Scientist: A binder has to displace water from a protein surface where greasy, polar and charged groups lie side by side. Which side chains make that exchange worthwhile on this DUF2835 family protein from Shewanella?

The target sequence is: MQQSNQVFQFPLNISYEDFLPYYRGQVTKVEVVDLAGRTLWISARHFRPFFTRSGIKAYFEMVVDSQGNLIQLNKI

The starting nanobody is: QVQLQESGGGLEQPGGSLRLSCATSGVFSRIKVQGWYRQAPGKQRELVATFFDDGRTTYADFVEGRFTISRDNAKNTVYLQMNGLRPEDTAVYYCHALVYDEDEDDDGVYWGQGTQVTVSS

Backbone model:
Amino acid sequence: MQQSNQVFQFPLNISYEDFLPYYRGQVTKVEVVDLAGRTLWISARHFRPFFTRSGIKAYFEMVVDSQGNLIQLNKI
Amino acid sequence: QVQLQESGGGLEQPGGSLRLSCATSGVFSRIKVQGWYRQAPGKQRELVATFFDDGRTTYADFVEGRFTISRDNAKNTVYLQMNGLRPEDTAVYYCHALVYDEDEDDDGVYWGQGTQVTVSS
Repeated sequence: MQQSNQVFQFPLNISYEDFLPYYRGQVTKVEVVDLAGRTLWISARHFRPFFTRSGIKAYFEMVVDSQGNLIQLNKI
Repeated sequence: QVQLQESGGGLEQPGGSLRLSCATSGVFSRIKVQGWYRQAPGKQRELVATFFDDGRTTYADFVEGRFTISRDNAKNTVYLQMNGLRPEDTAVYYCHALVYDEDEDDDGVYWGQGTQVTVSS
């Protein structure tokens, strides 16, 4: 049984104002639904590098190990 | 506007091979990502392989080097060469494409209807 890494692809579309609580640490998790229909709660800190004056609007590919640790998060 | 048509599924023996095809047609802007998901009975759909517009490819760990995704740019067609098939590869395989228009608020994700792959146990 293969239980090592998992790959998720998902959109994120959050306005500048809506992301501010995450940027300021007031809310720690972002809820997304990936293309397979899985619901994920992802630490907002991983999205900070993608935050601009336009908020965050992109698709992402995320690789997670078997323990749930983020290995890679790329904008696609 | 975008249509995906899969083909190449079927019944195989363990260790056998199949080649899946996914032709993309219709009116679309830039295709950013094309790839394959699969869904076995009673399981969630899972990513198998991805082909990016810059030529990069990625694979789920369970592929273990047995599958290869490739693209014929002239035909807007991606292929999944499946070797070393195992009974656990039995699933419906879905082609997908992610289409972007620059400066659009909406992104488009498109799915084929799926092609059945069955590997005897």

Colleague: Every structure and binding outcome here is a computed prediction, with no measurement behind it. Each round is compared with the incumbent, the best design so far.

Scientist: If the binder takes L to F at position 98, in CDR3, does it hold on any differently?

Colleague: Not really; predicted binding is about the same. Neither version has a reliable placement on the target, so there are no contacts to compare. The starting design stays.

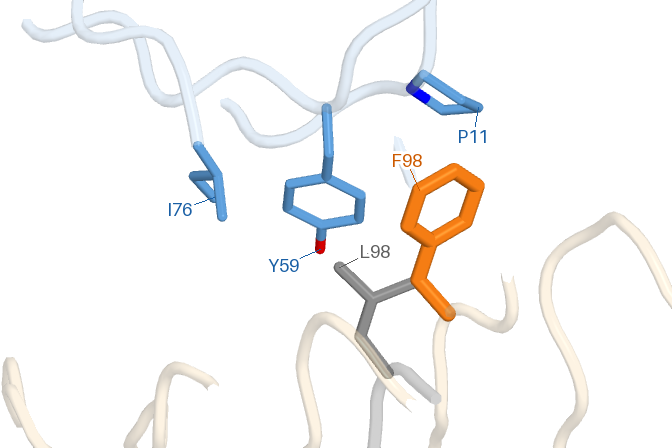
L to F at position 98 near target P11, Y59 and I76, with the old side chain gray, the new one orange and target residues blue. Only one of the repeated predictions is pictured each time, with dashes for its possible hydrogen bonds; a bond that most other predictions lack is treated as absent in the text.

Scientist: Describe the effect of K to W at position 32, in CDR1.

Colleague: Predicted affinity falls. A flexible cation becomes a bulky aromatic, but neither design docks convincingly, so the cause is unclear.

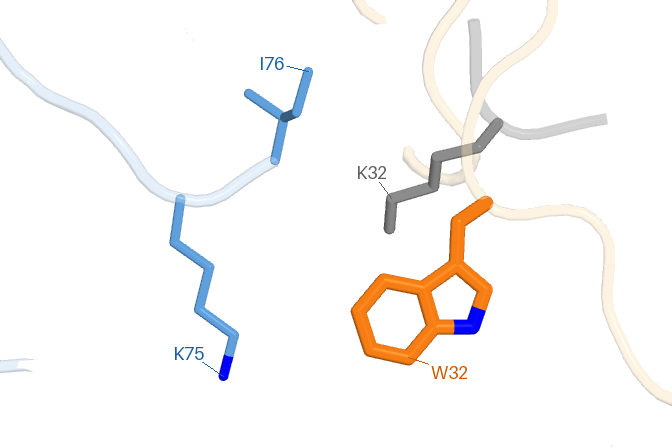
K to W at position 32, with target K75 and I76.

Scientist: Is binding lower or higher with L to F at position 98 plus D to T at position 107, both in CDR3?

Colleague: Higher, by prediction, and this becomes the incumbent. A definite pose emerges, with binder F98 against target A58 and Y59, and binder T107 against target K57. F98 alone makes little difference, so T107 seems to matter, whether by itself or together with the ring.

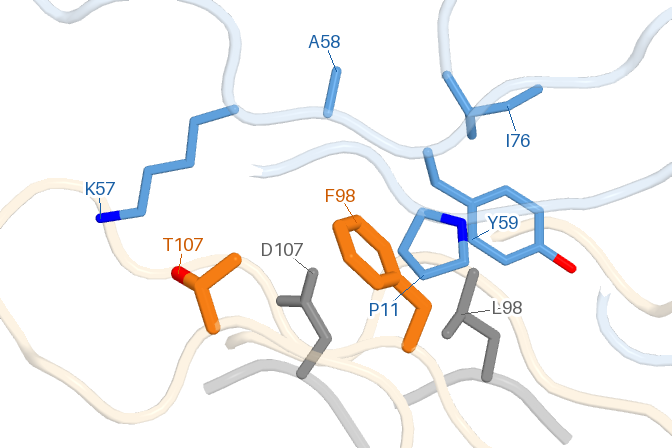
L to F at position 98 and D to T at position 107, with target K57, A58 and Y59.

Scientist: Does D to H at position 105, in CDR3, gain or lose affinity?

Colleague: It loses predicted affinity, and the pose becomes uncertain. Binder D105 has no lasting contact with the target, so the contacts don't explain this.

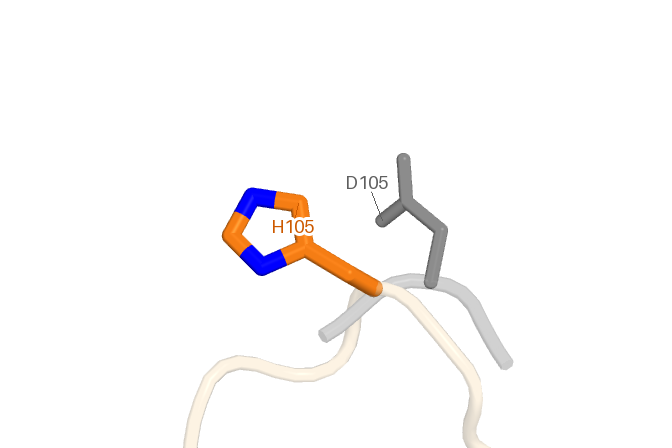
D to H at position 105, with no target residue close enough to draw.

Scientist: With T to R at position 58, in CDR2, does binding go down?

Colleague: No, predicted binding goes up sharply, and the replacement is kept. Threonine only grazes target E61, whereas arginine lies against target V7 and E61 and forms a salt bridge with the latter. Its length probably lets it cover nonpolar surface while bringing a positive charge to the acid.

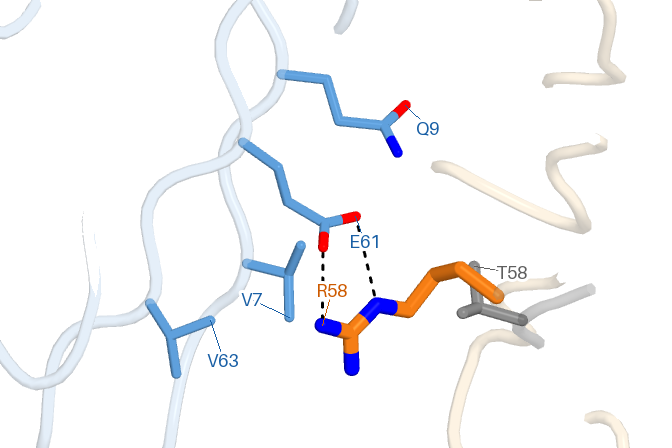
T to R at position 58, with target V7, Q9, E61 and V63.

Scientist: Does F to Y at position 52, in CDR2, alter the binder's hold?

Colleague: Not really; the modelled hold is much as before, so F52 stays. Tyrosine keeps the contact with target I76 and also touches and hydrogen-bonds to target E61. Meanwhile, a backbone hydrogen bond between binder E102 and target K57 disappears, perhaps cancelling the gain.

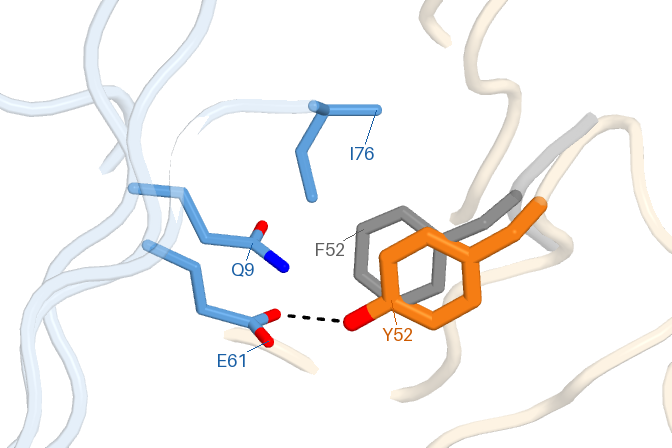
F to Y at position 52, with target Q9, E61 and I76.

Scientist: What follows from F to E at position 98 with D to H at position 103, both in CDR3?

Colleague: Predicted affinity falls steeply, and no dependable pose remains. Binder D103 has no stable target partner, while F98 rests on target A58 and Y59. Putting a carboxylate where that ring sits is plausibly costly, though this round doesn't separate the replacements.

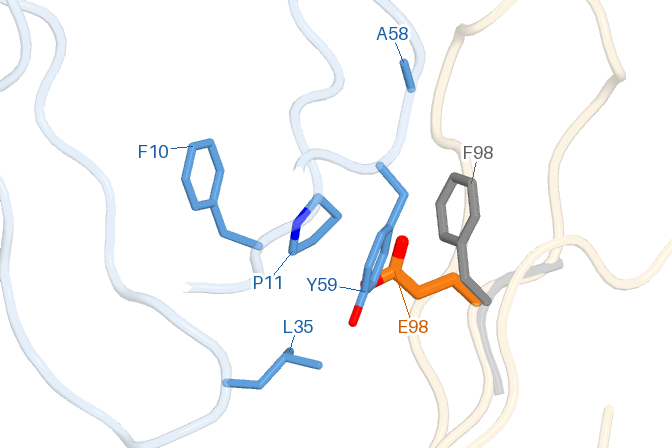
F to E at position 98, laid onto the earlier design's pose, with target P11, A58 and Y59.

Scientist: Is binding lower or higher after R to Y at position 58?

Colleague: Neither; it is predicted to be essentially the same, and R58 stays. Tyrosine still touches target V7 but gives up the salt bridge to E61, which binder R56 takes over, possibly in compensation. Elsewhere, target Q9 trades a hydrogen bond from binder Y37 for contact with T50, binder H96 shifts from target L35 to Y59, and binder Q44 leaves target R38.

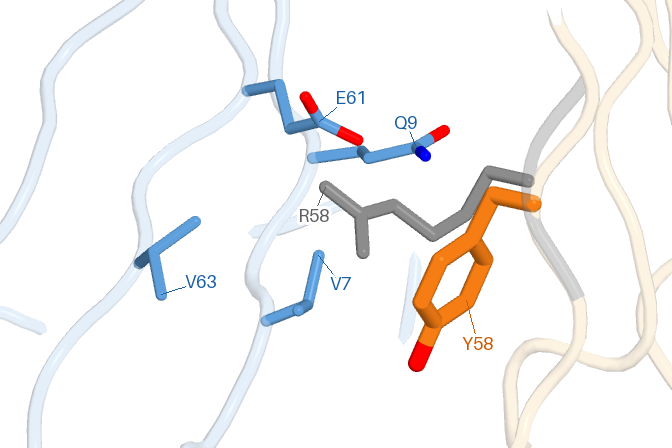
R to Y at position 58, with target V7, Q9, E61 and V63.

Scientist: Does F to L at position 52, with Y to M at position 100 in CDR3, gain or lose affinity?

Colleague: It loses a great deal of predicted affinity. Yet L52 still meets target I76, and M100 still meets target K57. That lysine loses its backbone hydrogen bond with binder E102 and gains a salt bridge with binder E104. The contacts hardly explain so large a drop; the broad face of either aromatic ring may matter.

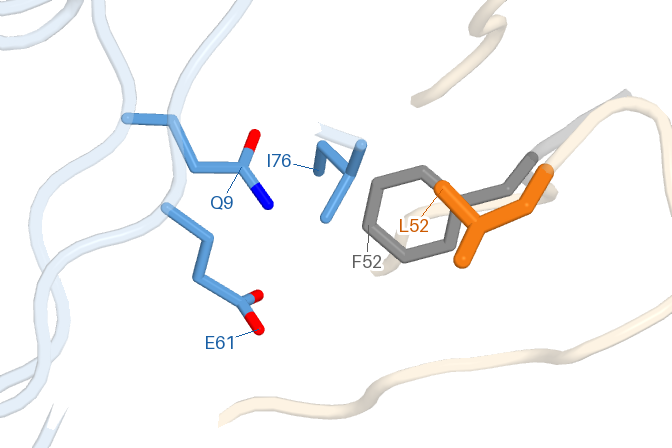
F to L at position 52, with target Q9, E61 and I76.

Scientist: With F to K at position 52 and F to Y at position 98, does binding go down?

Colleague: Yes, predicted binding drops. Binder K52 retains target I76 and adds a salt bridge to E61, while binder Y98 retains target Y59 but loses A58. The new ion pair apparently cannot make up for the other changes, and either replacement could be responsible.

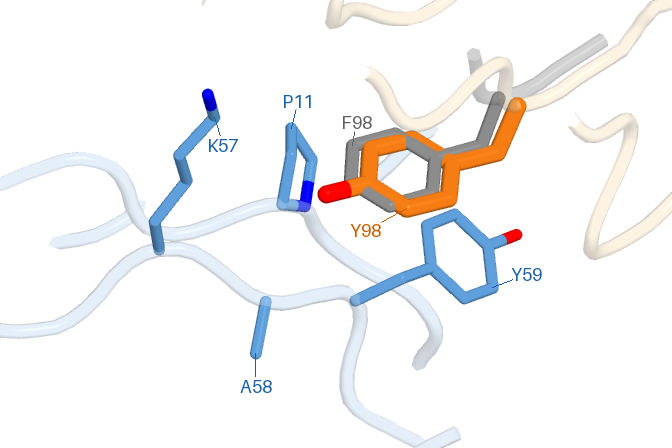
F to Y at position 98, with target P11, K57, A58 and Y59.

Scientist: Could V to L at position 33, in CDR1, boost binding?

Colleague: No, it is expected to reduce binding greatly. Valine nestles against target Y59 and I76, and with leucine the binder has no settled placement. Both are hydrophobic, so I infer that the space is too tight for the longer side chain.

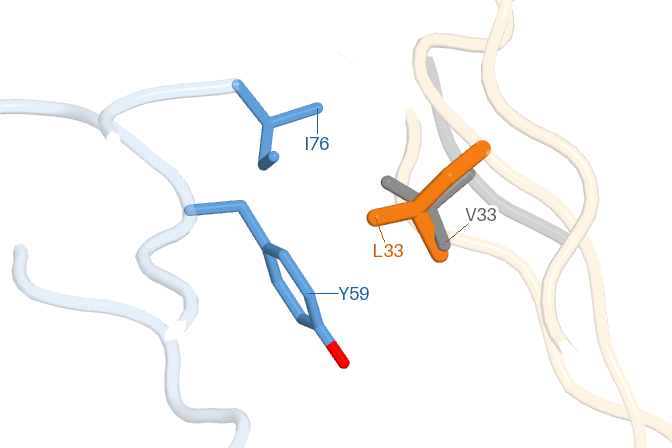
V to L at position 33, with target Y59 and I76.

Scientist: With K to R at position 32, does the binder hold on differently?

Colleague: Not appreciably, in the prediction, so K32 stays. Arginine turns a glancing touch on target I76 into fuller contact, and binder H96 gains a hydrogen bond to target Y59. Such additions may only just repay the cost of shedding water.

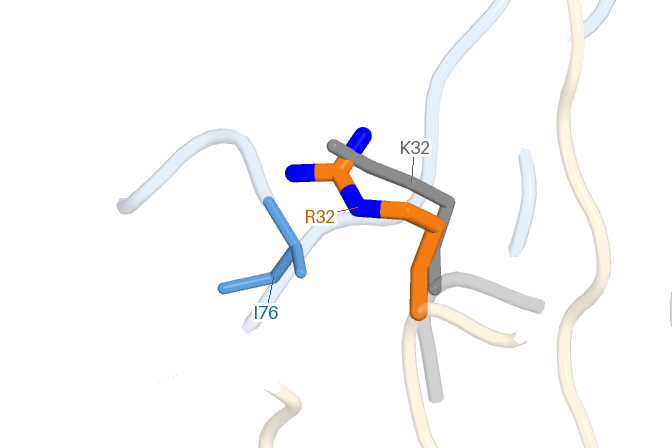
K to R at position 32, with target I76.

Scientist: Describe the effect of F to W at position 52.

Colleague: Predicted affinity falls. Tryptophan reaches target E61 as well as I76, but the backbone hydrogen bond between binder E102 and target K57 goes. Tyrosine shares that loss without the penalty, perhaps because it is smaller and hydrogen-bonds to E61.

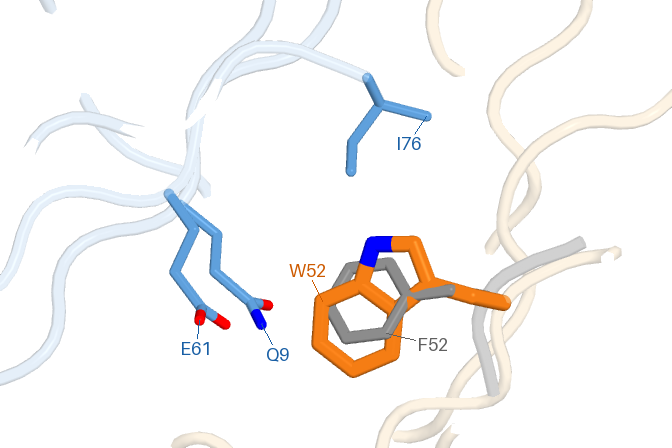
F to W at position 52, with target Q9, E61 and I76.

Scientist: Does T to H at position 107, with V to A at position 109, gain or lose affinity?

Colleague: It loses heavily in predicted affinity, and the docking becomes unreliable. In the incumbent's CDR3, T107 touches target K57, and V109 sits among target P11, L35 and Y59. Alanine may leave that hydrophobic patch underfilled, or histidine may crowd the lysine; the round cannot distinguish these.

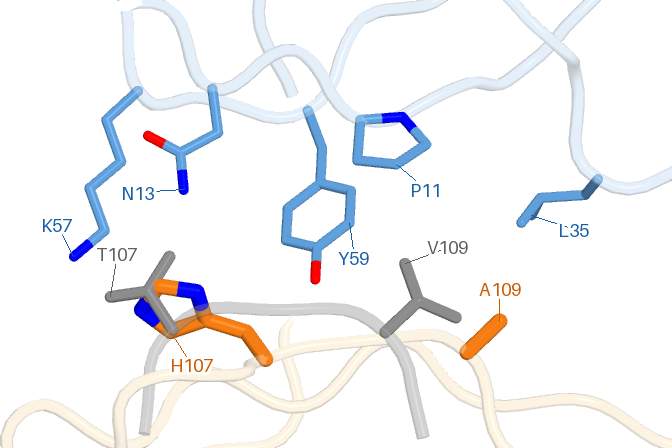
T to H at position 107 and V to A at position 109, with target P11, L35, K57 and Y59.

Scientist: With D to S at position 54, in CDR2, does binding go down?

Colleague: No, predicted binding goes up, giving a new incumbent. Neither residue keeps steady contact with the target, so the effect looks indirect. Binder R56 gains a salt bridge to target E61, and binder T50 settles against target Q9, which loses its hydrogen bond from binder Y37. Removing a nearby negative charge may free R56 to pair with the target's acid.

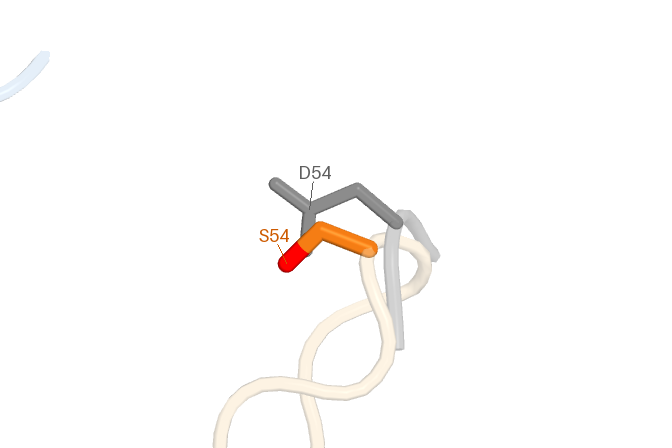
D to S at position 54, with no target residue close enough to draw.

Scientist: Could F to L at position 52, with R to G at position 56 in the same loop, boost binding?

Colleague: No, computed binding is far weaker. L52 still touches target I76, but glycine loses the salt bridge to target E61, and binder R58 comes off target V7. Losing that bridge could hurt, but both rounds containing L52 fare very poorly, so the leucine is also suspect.

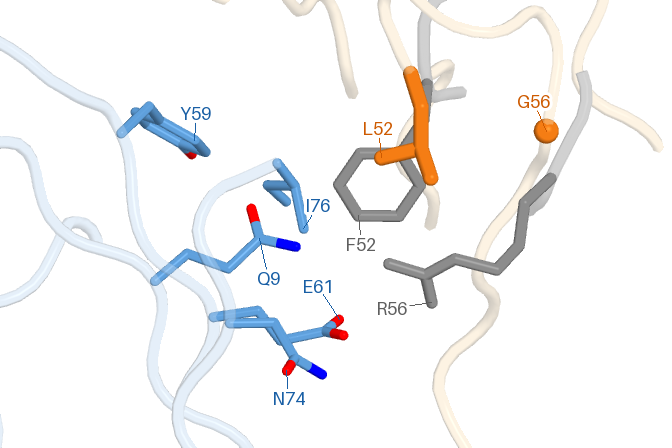
F to L at position 52 and R to G at position 56, with target Q9, Y59, E61 and I76.

Scientist: Which design is best overall?

Colleague: The one carrying L to F at position 98, D to T at position 107, T to R at position 58 and D to S at position 54. It is predicted to bind far better than the start, with a confidently modelled interface.

Its sequence is: QVQLQESGGGLEQPGGSLRLSCATSGVFSRIKVQGWYRQAPGKQRELVATFFDSGRTRYADFVEGRFTISRDNAKNTVYLQMNGLRPEDTAVYYCHAFVYDEDEDDTGVYWGQGTQVTVSS

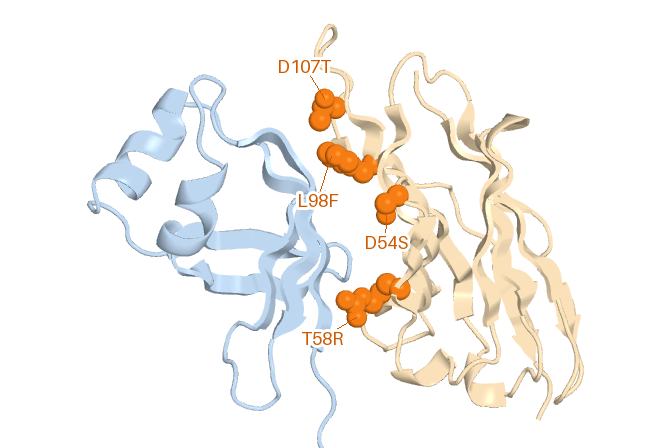
The whole final complex, target pale blue and binder pale orange, with side chains that differ from the start as orange spheres.

Scientist: What does this target want from a binder?

Colleague: The predictions favor a closely fitted nonpolar surface: binder F98 and V109 over the patch formed by target P11, L35, A58 and Y59, a compact V33 against target Y59 and I76, and phenylalanine or tyrosine at binder position 52. Binder Y100 and T107 lie against target K57, while framework residues Y37, Q44, R45 and W111 engage the target loop around L35 and A36.

Near target E61, they favor arginines at binder positions 56 and 58, with neutral serine at 54, although tyrosine at 58 does about as well where tested.

They disfavor leucine at binder position 33, tryptophan at 32 or 52, and histidine at 105. Leucine at 52, glycine at 56, an acid at 98 and alanine at 109 also look risky, though that evidence comes only from paired replacements.